Biochemist: The target is protein gp14 from Salmonella phage P22, and the binder is an 81-residue minibinder.

Target sequence: MITFTPTRNIDLIEMVGNHPDIIAGSNNGDGYDYKPECRYFEVNVHGQFGGIVYYNEIQPMTFDCHAMYLPEIRGFSKEIGLAFWRYILTNTTVQCVTSFAARKFADGQMYCAMIGLKRVGTIKKYFKGVDDVTFYAATREELTELLNNGR

Starting binder: MSKEELKKEALKLRDKYLKEMPMSDEEIAEIFDEADRIAEEKGIDEGYVHLFAEVLFNYAEDKGYPLDKVDKIAKELIEMD

Predicted complex (target, then binder):
């Protein structure tokens, strides 16, 4: 059973986002600072705290979405991602989701693709003028189709 | 599908879609080696075809292979899995 609980616990969010295993593969290798414009959710997988998922509504009805999973639940990461799509499709008016992953973290690119996002393109030097970043997106309709087909 | 089957299909799709700028057998092997390295380092045992596809995209982008053709290769490989 996968659950998402809204949270404003800054200490928890920053503890997860600055965990060595998160920094090594997420946030472009940088530490994470809480952002008040984001909506954060605690992820629990079969009663175990597994990390944080969050989004920012960067344009009306467009959610830029990200996840910070602790190692203990990474075997469930695809299931969590699909469950989160179901959660936001049910509970919000979202029409478009985006995410991104630095090319130096191809496992992050893989994850974006596995949870149904489509490769949009790469922006060169996007992080700190040095790191290339691949952007991904899907519409509400595309995510709905994905979830209905059980892919 | 097995990695051996995936490699055979990748070579067929390279021949189908990359005729005018053919990616070599050695380049494809390097892409598989890189995907294997990442999978081992990160403990990835599910989604290997998606990982291969992204490593392929990154390689193709750097070398100037046509990304629209690479997209077709990736989509067909994912559909087979």
């Amino acid at each position: 059973m996968i659950t998402f609980t809204p949270t404003r616990n800054i200490d928890l969010i920053e503890m997860v986002g600055n965990h060595p295993d998160i920094i090594a593969g997420s946030n472009n290798g940088d530490g994470y600072d809480y952002k008040p414009e984001c909506r954060y959710f605690e992820v629990n997988v079969h009663g175990q705290f597994g990390g944080i998922v969050y989004y920012n509504e960067i344009q009306p009805m467009t959610f830029d979405c990200h996840a910070m999973y602790l190692p203990e639940i990474r075997g469930f990461s695809k299931e969590i991602g699909l469950a989160f799509w179901r959660y936001i499709l049910t509970n919000t008016t979202v029409q478009c989701v985006t995410s991104f992953a630095a090319r130096k973290f191809a496992d992050g690119q893989m994850y974006c693709a596995m949870i149904g996002l489509k490769r949009v393109g790469t922006i060169k030097k996007y992080f700190k003028g040095v790191d290339d970043v691949t952007f991904y997106a899907a519409t509400r309709e595309e995510l709905t189709e994905l979830l209905n087909n059980g892919r | 599908m097995s990695k051996e089957e995936l490699k055979k299909e990748a070579l067929k799709l390279r021949d189908k879609y990359l005729k005018e700028m053919p990616m070599s057998d050695e380049e494809i092997a390097e892409i598989f080696d890189e995907a294997d390295r990442i999978a081992e380092e990160k403990g990835i045992d599910e989604g290997y075809v998606h990982l291969f596809a992204e490593v392929l995209f990154n390689y193709a982008e750097d070398k100037g292979y046509p990304l629209d053709k690479v997209d077709k290769i990736a989509k067909e490989l994912i559909e087979m899995d």

Where do they meet?

Structural biologist: Mainly along the target helix spanning A106 to M114, and at nearby R103 and R119. All structures and outcomes here are computed, with nothing measured in an assay. Residues numbered above 100 always belong to the target.

The binder's third helix lays H50 against A113 and M114, and L51 against A106 and M110, while its E54, F57, N58, E61 and D62 meet the two arginines. Binder I44 also touches M110, and K42 pairs with D107.

Biochemist: How does the first trial, H50->L/L51->H/F57->W, fare?

Structural biologist: It is far inferior by the score. No reliable placement is predicted for the binder. Polar histidine may suit L51's greasy patch poorly, but that cannot be separated from the changes facing M114 and R119.

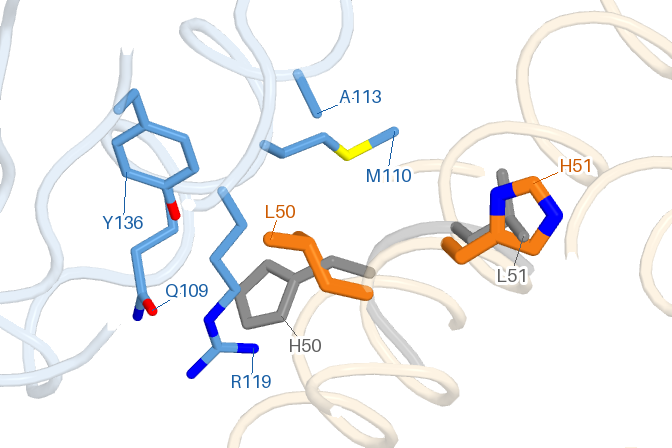
H50->L/L51->H near target M110 and A113, with the old binder laid onto the new pose, old side chains gray, new ones orange and target residues blue. Here and below, any dashes link polar atoms that lie close in one sampled model; only those that persist from model to model count as bonds in the text.

Biochemist: Back on the starting design, what about D45->T/H50->Q/F57->Q?

Structural biologist: The score is about level, so the start remains the baseline. The glutamines retain the contacts of the rings they replace, and Q50 adds M110. Position 45 has no lasting contact either way.

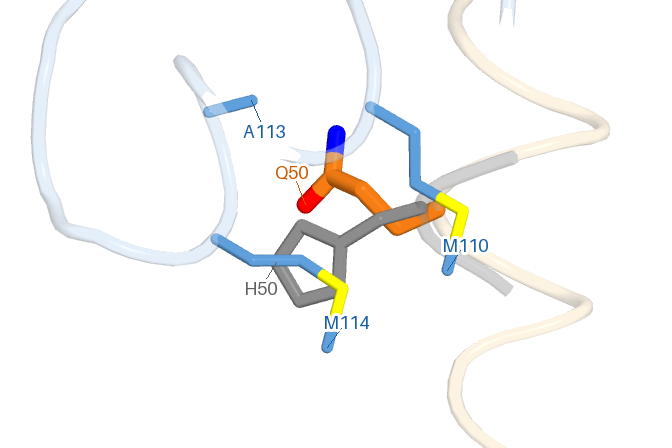
H50->Q beside target M110, A113 and M114.

Biochemist: And F57->D/E61->A/E79->D?

Structural biologist: Far inferior by the score, with an uncertain pose. Alanine cannot reproduce E61's salt bridges to R103 and R119 or its hydrogen bond to T122. That is a plausible cause, though F57's ring also disappears from R119. E79 only grazes R151 to begin with.

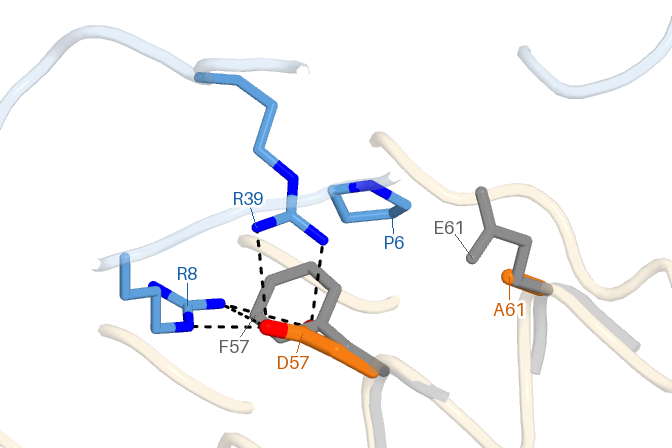
E61->A/F57->D with target P6, R8 and R39, the old binder overlaid on the new pose.

Biochemist: What does H50->F do alone?

Structural biologist: It is slightly superior by the score and becomes the baseline. Phenylalanine touches A113 and M114 just as histidine does, so the contacts offer no clear reason for the gain.

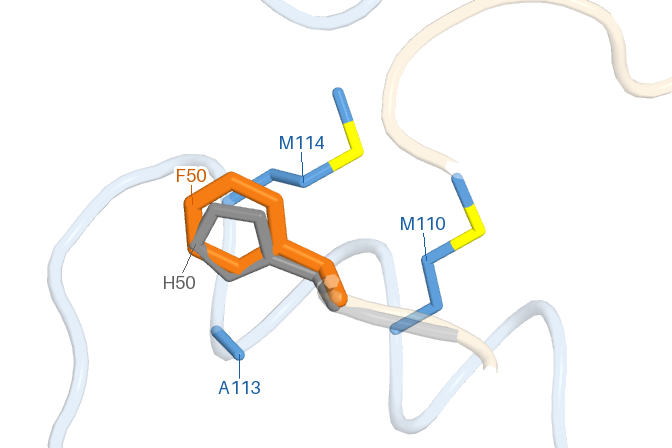
H50->F with target M110, A113 and M114.

Biochemist: Next, E54->A/F57->Q/K75->E?

Structural biologist: This trial is superior by the score, and all three changes carry forward. A54 still touches Q109 but gives up E54's salt bridge to R119 and hydrogen bond to Y136. Binder D71 now pairs with R119, and Q57 rests against it as F57 does. E75 bridges to K118, where K75 has no steady partner, and F50 gains M110. A smaller residue at 54 may let the helix settle better, but no change is isolated.

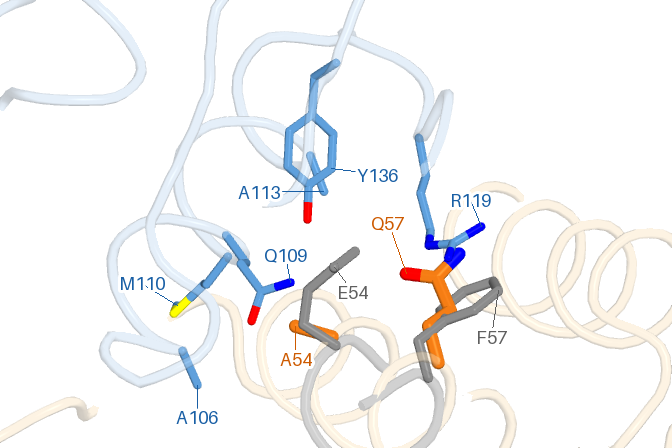
E54->A/F57->Q near target Q109, R119 and Y136.

Biochemist: How about A54->M/Y65->F?

Structural biologist: By the score it is inferior to the baseline. Methionine reaches Y136 as well as Q109, but binder L51 loses A106 and M110, and K42 stops packing against D107. Position 65 stays out of contact, so I suspect the longer side chain at 54 levers the helix away.

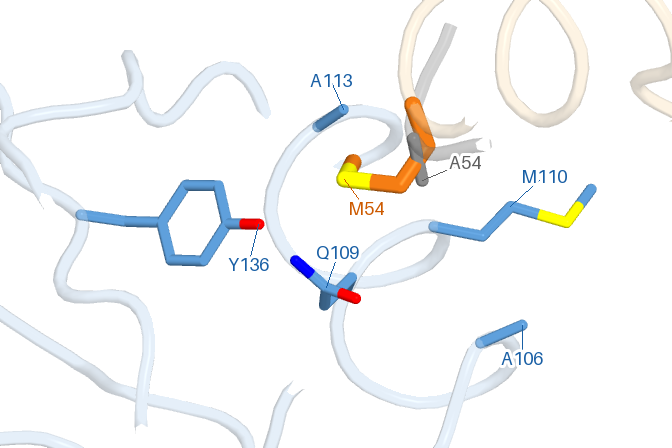
A54->M among target A106, Q109, M110 and Y136.

Biochemist: And F50->V/L51->F/E61->N?

Structural biologist: That combination is far inferior by the score, and its docking is unreliable. It reshapes both side chains over M110 and removes the charge that pairs with R103 and R119. Any of these could contribute.

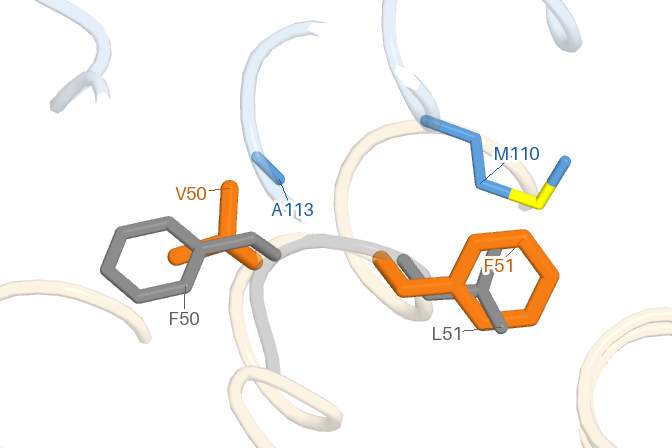
F50->V/L51->F near target M110 and A113, the old binder superimposed on the new pose.

Biochemist: What happens with F50->P?

Structural biologist: It roughly ties, and F50 stays. Proline keeps M110 and M114 but loses A113, while binder D71 adds packing against R119. Position 50 lies near the start of its helix, where proline is more easily tolerated, and an aromatic ring seems dispensable.

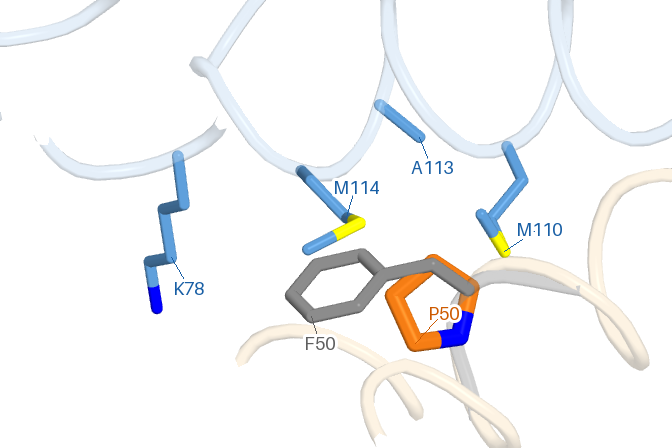
F50->P beside target M110, A113 and M114.

Biochemist: Then K19->P/F50->Q/E75->R?

Structural biologist: The score hardly moves, so the baseline holds. Q50 touches the same residues as F50, and position 19 makes no steady contact. R75 replaces the salt bridge to K118 with neighboring positive charges. Either that bridge matters little, or new contacts, such as binder E46 against M114, compensate.

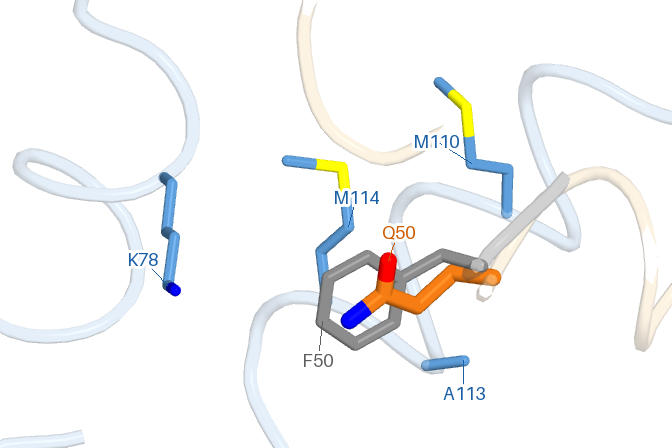
F50->Q beside target M110, A113 and M114.

Biochemist: What of F50->P/N58->E/L67->S?

Structural biologist: It comes out far inferior by the score. P50 retains only M114, and S67 loses leucine's faint touch on R119. E58 gains a salt bridge to R103 but lacks asparagine's hydrogen bond to Q109, and binder E61 loses its own bridge to R103. L51 also leaves A106. Since proline alone is tolerated, suspicion falls on E58 disturbing the polar network, though S67 or the combination could matter.

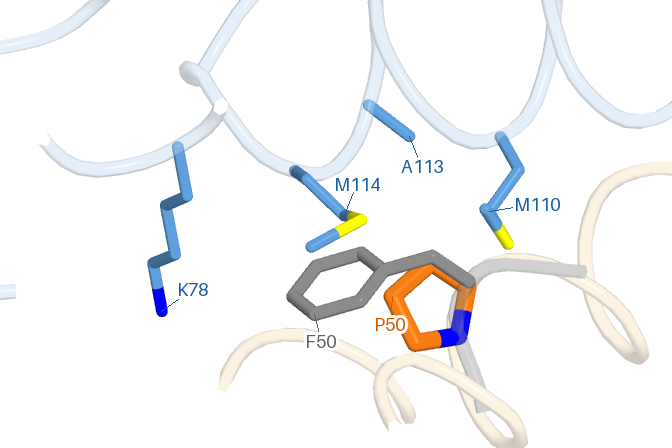
F50->P with target K78, M110, A113 and M114.

Biochemist: How does I38->W/K42->S/Q57->D compare?

Structural biologist: By the score, it is inferior by a wide margin. Tryptophan spreads over K104, F105 and A106, where isoleucine merely brushes A106, but serine forfeits K42's salt bridge to D107. D57 still lies against R119, while binder D71 loses its bridge there. The added packing apparently cannot offset the losses.

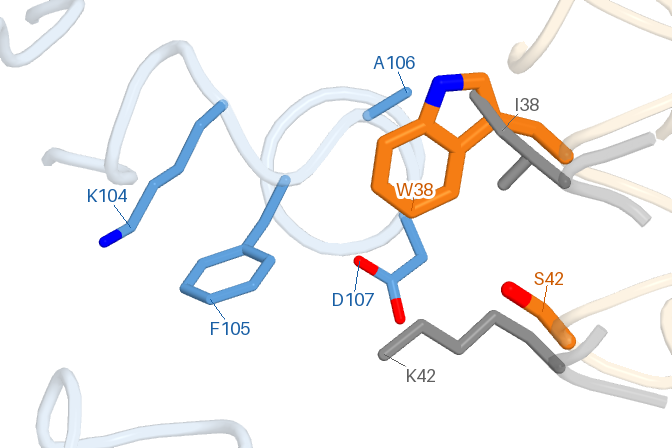
I38->W/K42->S near target K104, F105, A106 and D107.

Biochemist: And K42->R/L67->D?

Structural biologist: About even with the baseline, and neither change is adopted here. Arginine preserves the salt bridge to D107, and D67 turns a glancing contact with R119 into a bridge. Binder L51 loses A106 and N58 loses a hydrogen bond to R103, perhaps cancelling any benefit.

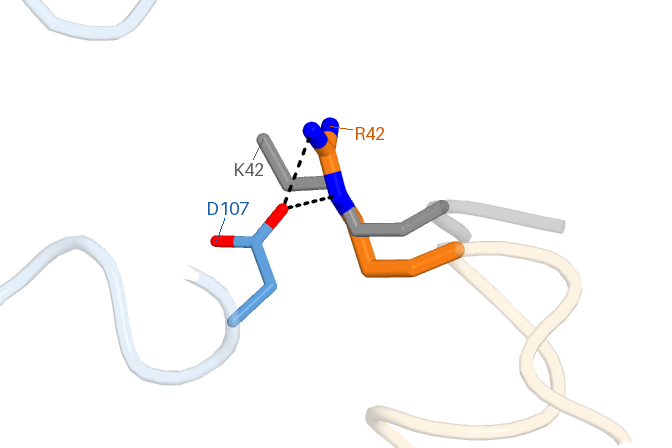
K42->R beside target D107.

Biochemist: What about I44->F/G47->V/F50->W?

Structural biologist: The result is far inferior by the score. All three larger side chains touch M110, with F44 adding D107 and V47 adding M114. Yet binder L51 loses both A106 and M110, suggesting that the extra bulk crowds it off the target helix.

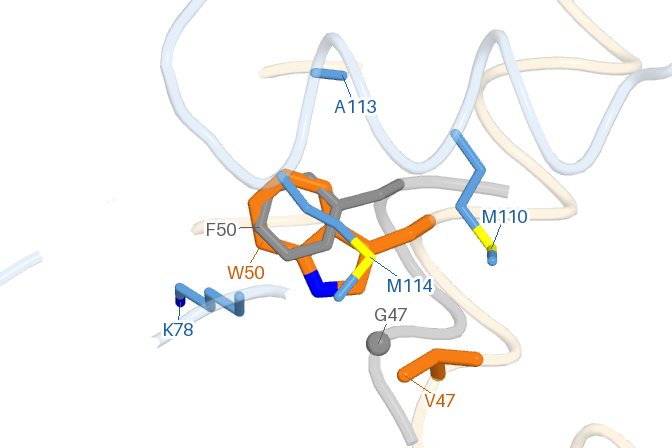
F50->W/G47->V near target M110, A113 and M114.

Biochemist: And L51->E/Q57->H?

Structural biologist: Far inferior by the score again, with no trustworthy pose. Placing a charge where leucine covers A106 and M110 is probably costly, although histidine replacing glutamine beside R119 may share the blame.

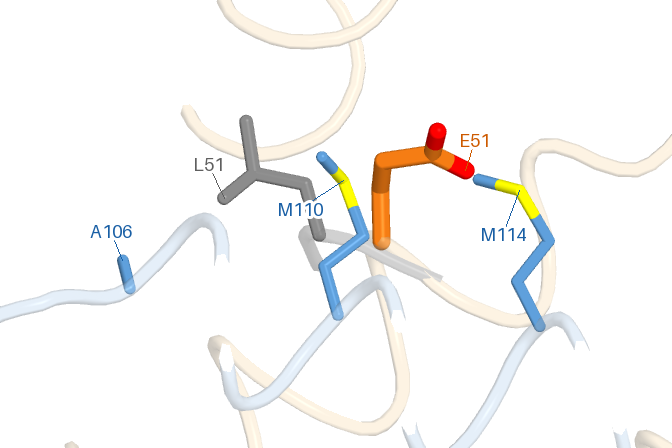
L51->E with target A106, M110 and M114.

Biochemist: How does F50->D/L67->D fare?

Structural biologist: It is slightly superior by the score, and both changes are kept. D50 maintains phenylalanine's contacts with M110, A113 and M114 and adds a hydrogen bond to the M114 backbone. D67 again bridges to R119, which leucine only skims. Either polar contact could help, but neither change appears alone.

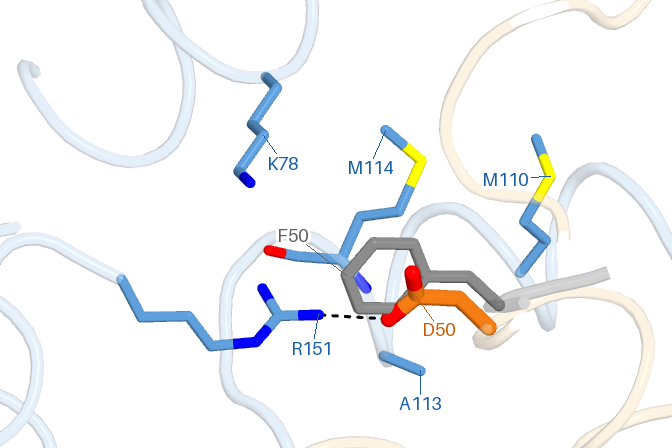
F50->D among target K78, M110, A113, M114 and R151.

Biochemist: Which design is best overall?

Structural biologist: That last one, which differs from the start by H50->D/E54->A/F57->Q/L67->D/K75->E. It is far superior to the start by the score, and its interface is predicted with confidence.

Final binder: MSKEELKKEALKLRDKYLKEMPMSDEEIAEIFDEADRIAEEKGIDEGYVDLFAAVLQNYAEDKGYPDDKVDKIAEELIEMD

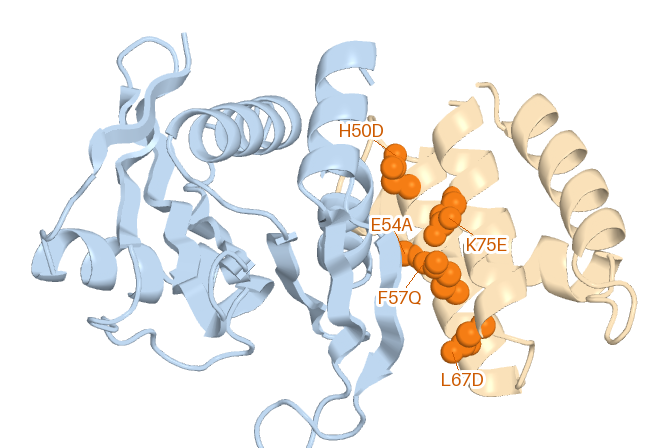
The whole final complex, with the target pale blue, the binder pale orange and side chains that differ from the start as orange spheres.

Biochemist: So what does this target want from a binder?

Structural biologist: The predictions favor modestly sized hydrophobic residues against the target helix: binder L51 on A106 and M110, with I44 alongside and a small A54 facing Q109. Next to them, a positive residue at 42 pairs with D107.

They also favor a polar, acidic network around the target's arginines. Binder N58 hydrogen-bonds to R103 and Q109, E61 bridges R103 and R119, D62 pairs with R103, and D67 and D71 pair with R119. Position 50 accepts varied side chains, and glutamine serves at 57. E75's bridge to K118 looks optional and is absent from the final interface.

Avoid added bulk that displaces L51, and be wary of replacing L51, N58 or E61, or removing the charge at 42. Every trial that does so is inferior by the score, though each carries several changes, so the blame on any one remains an inference.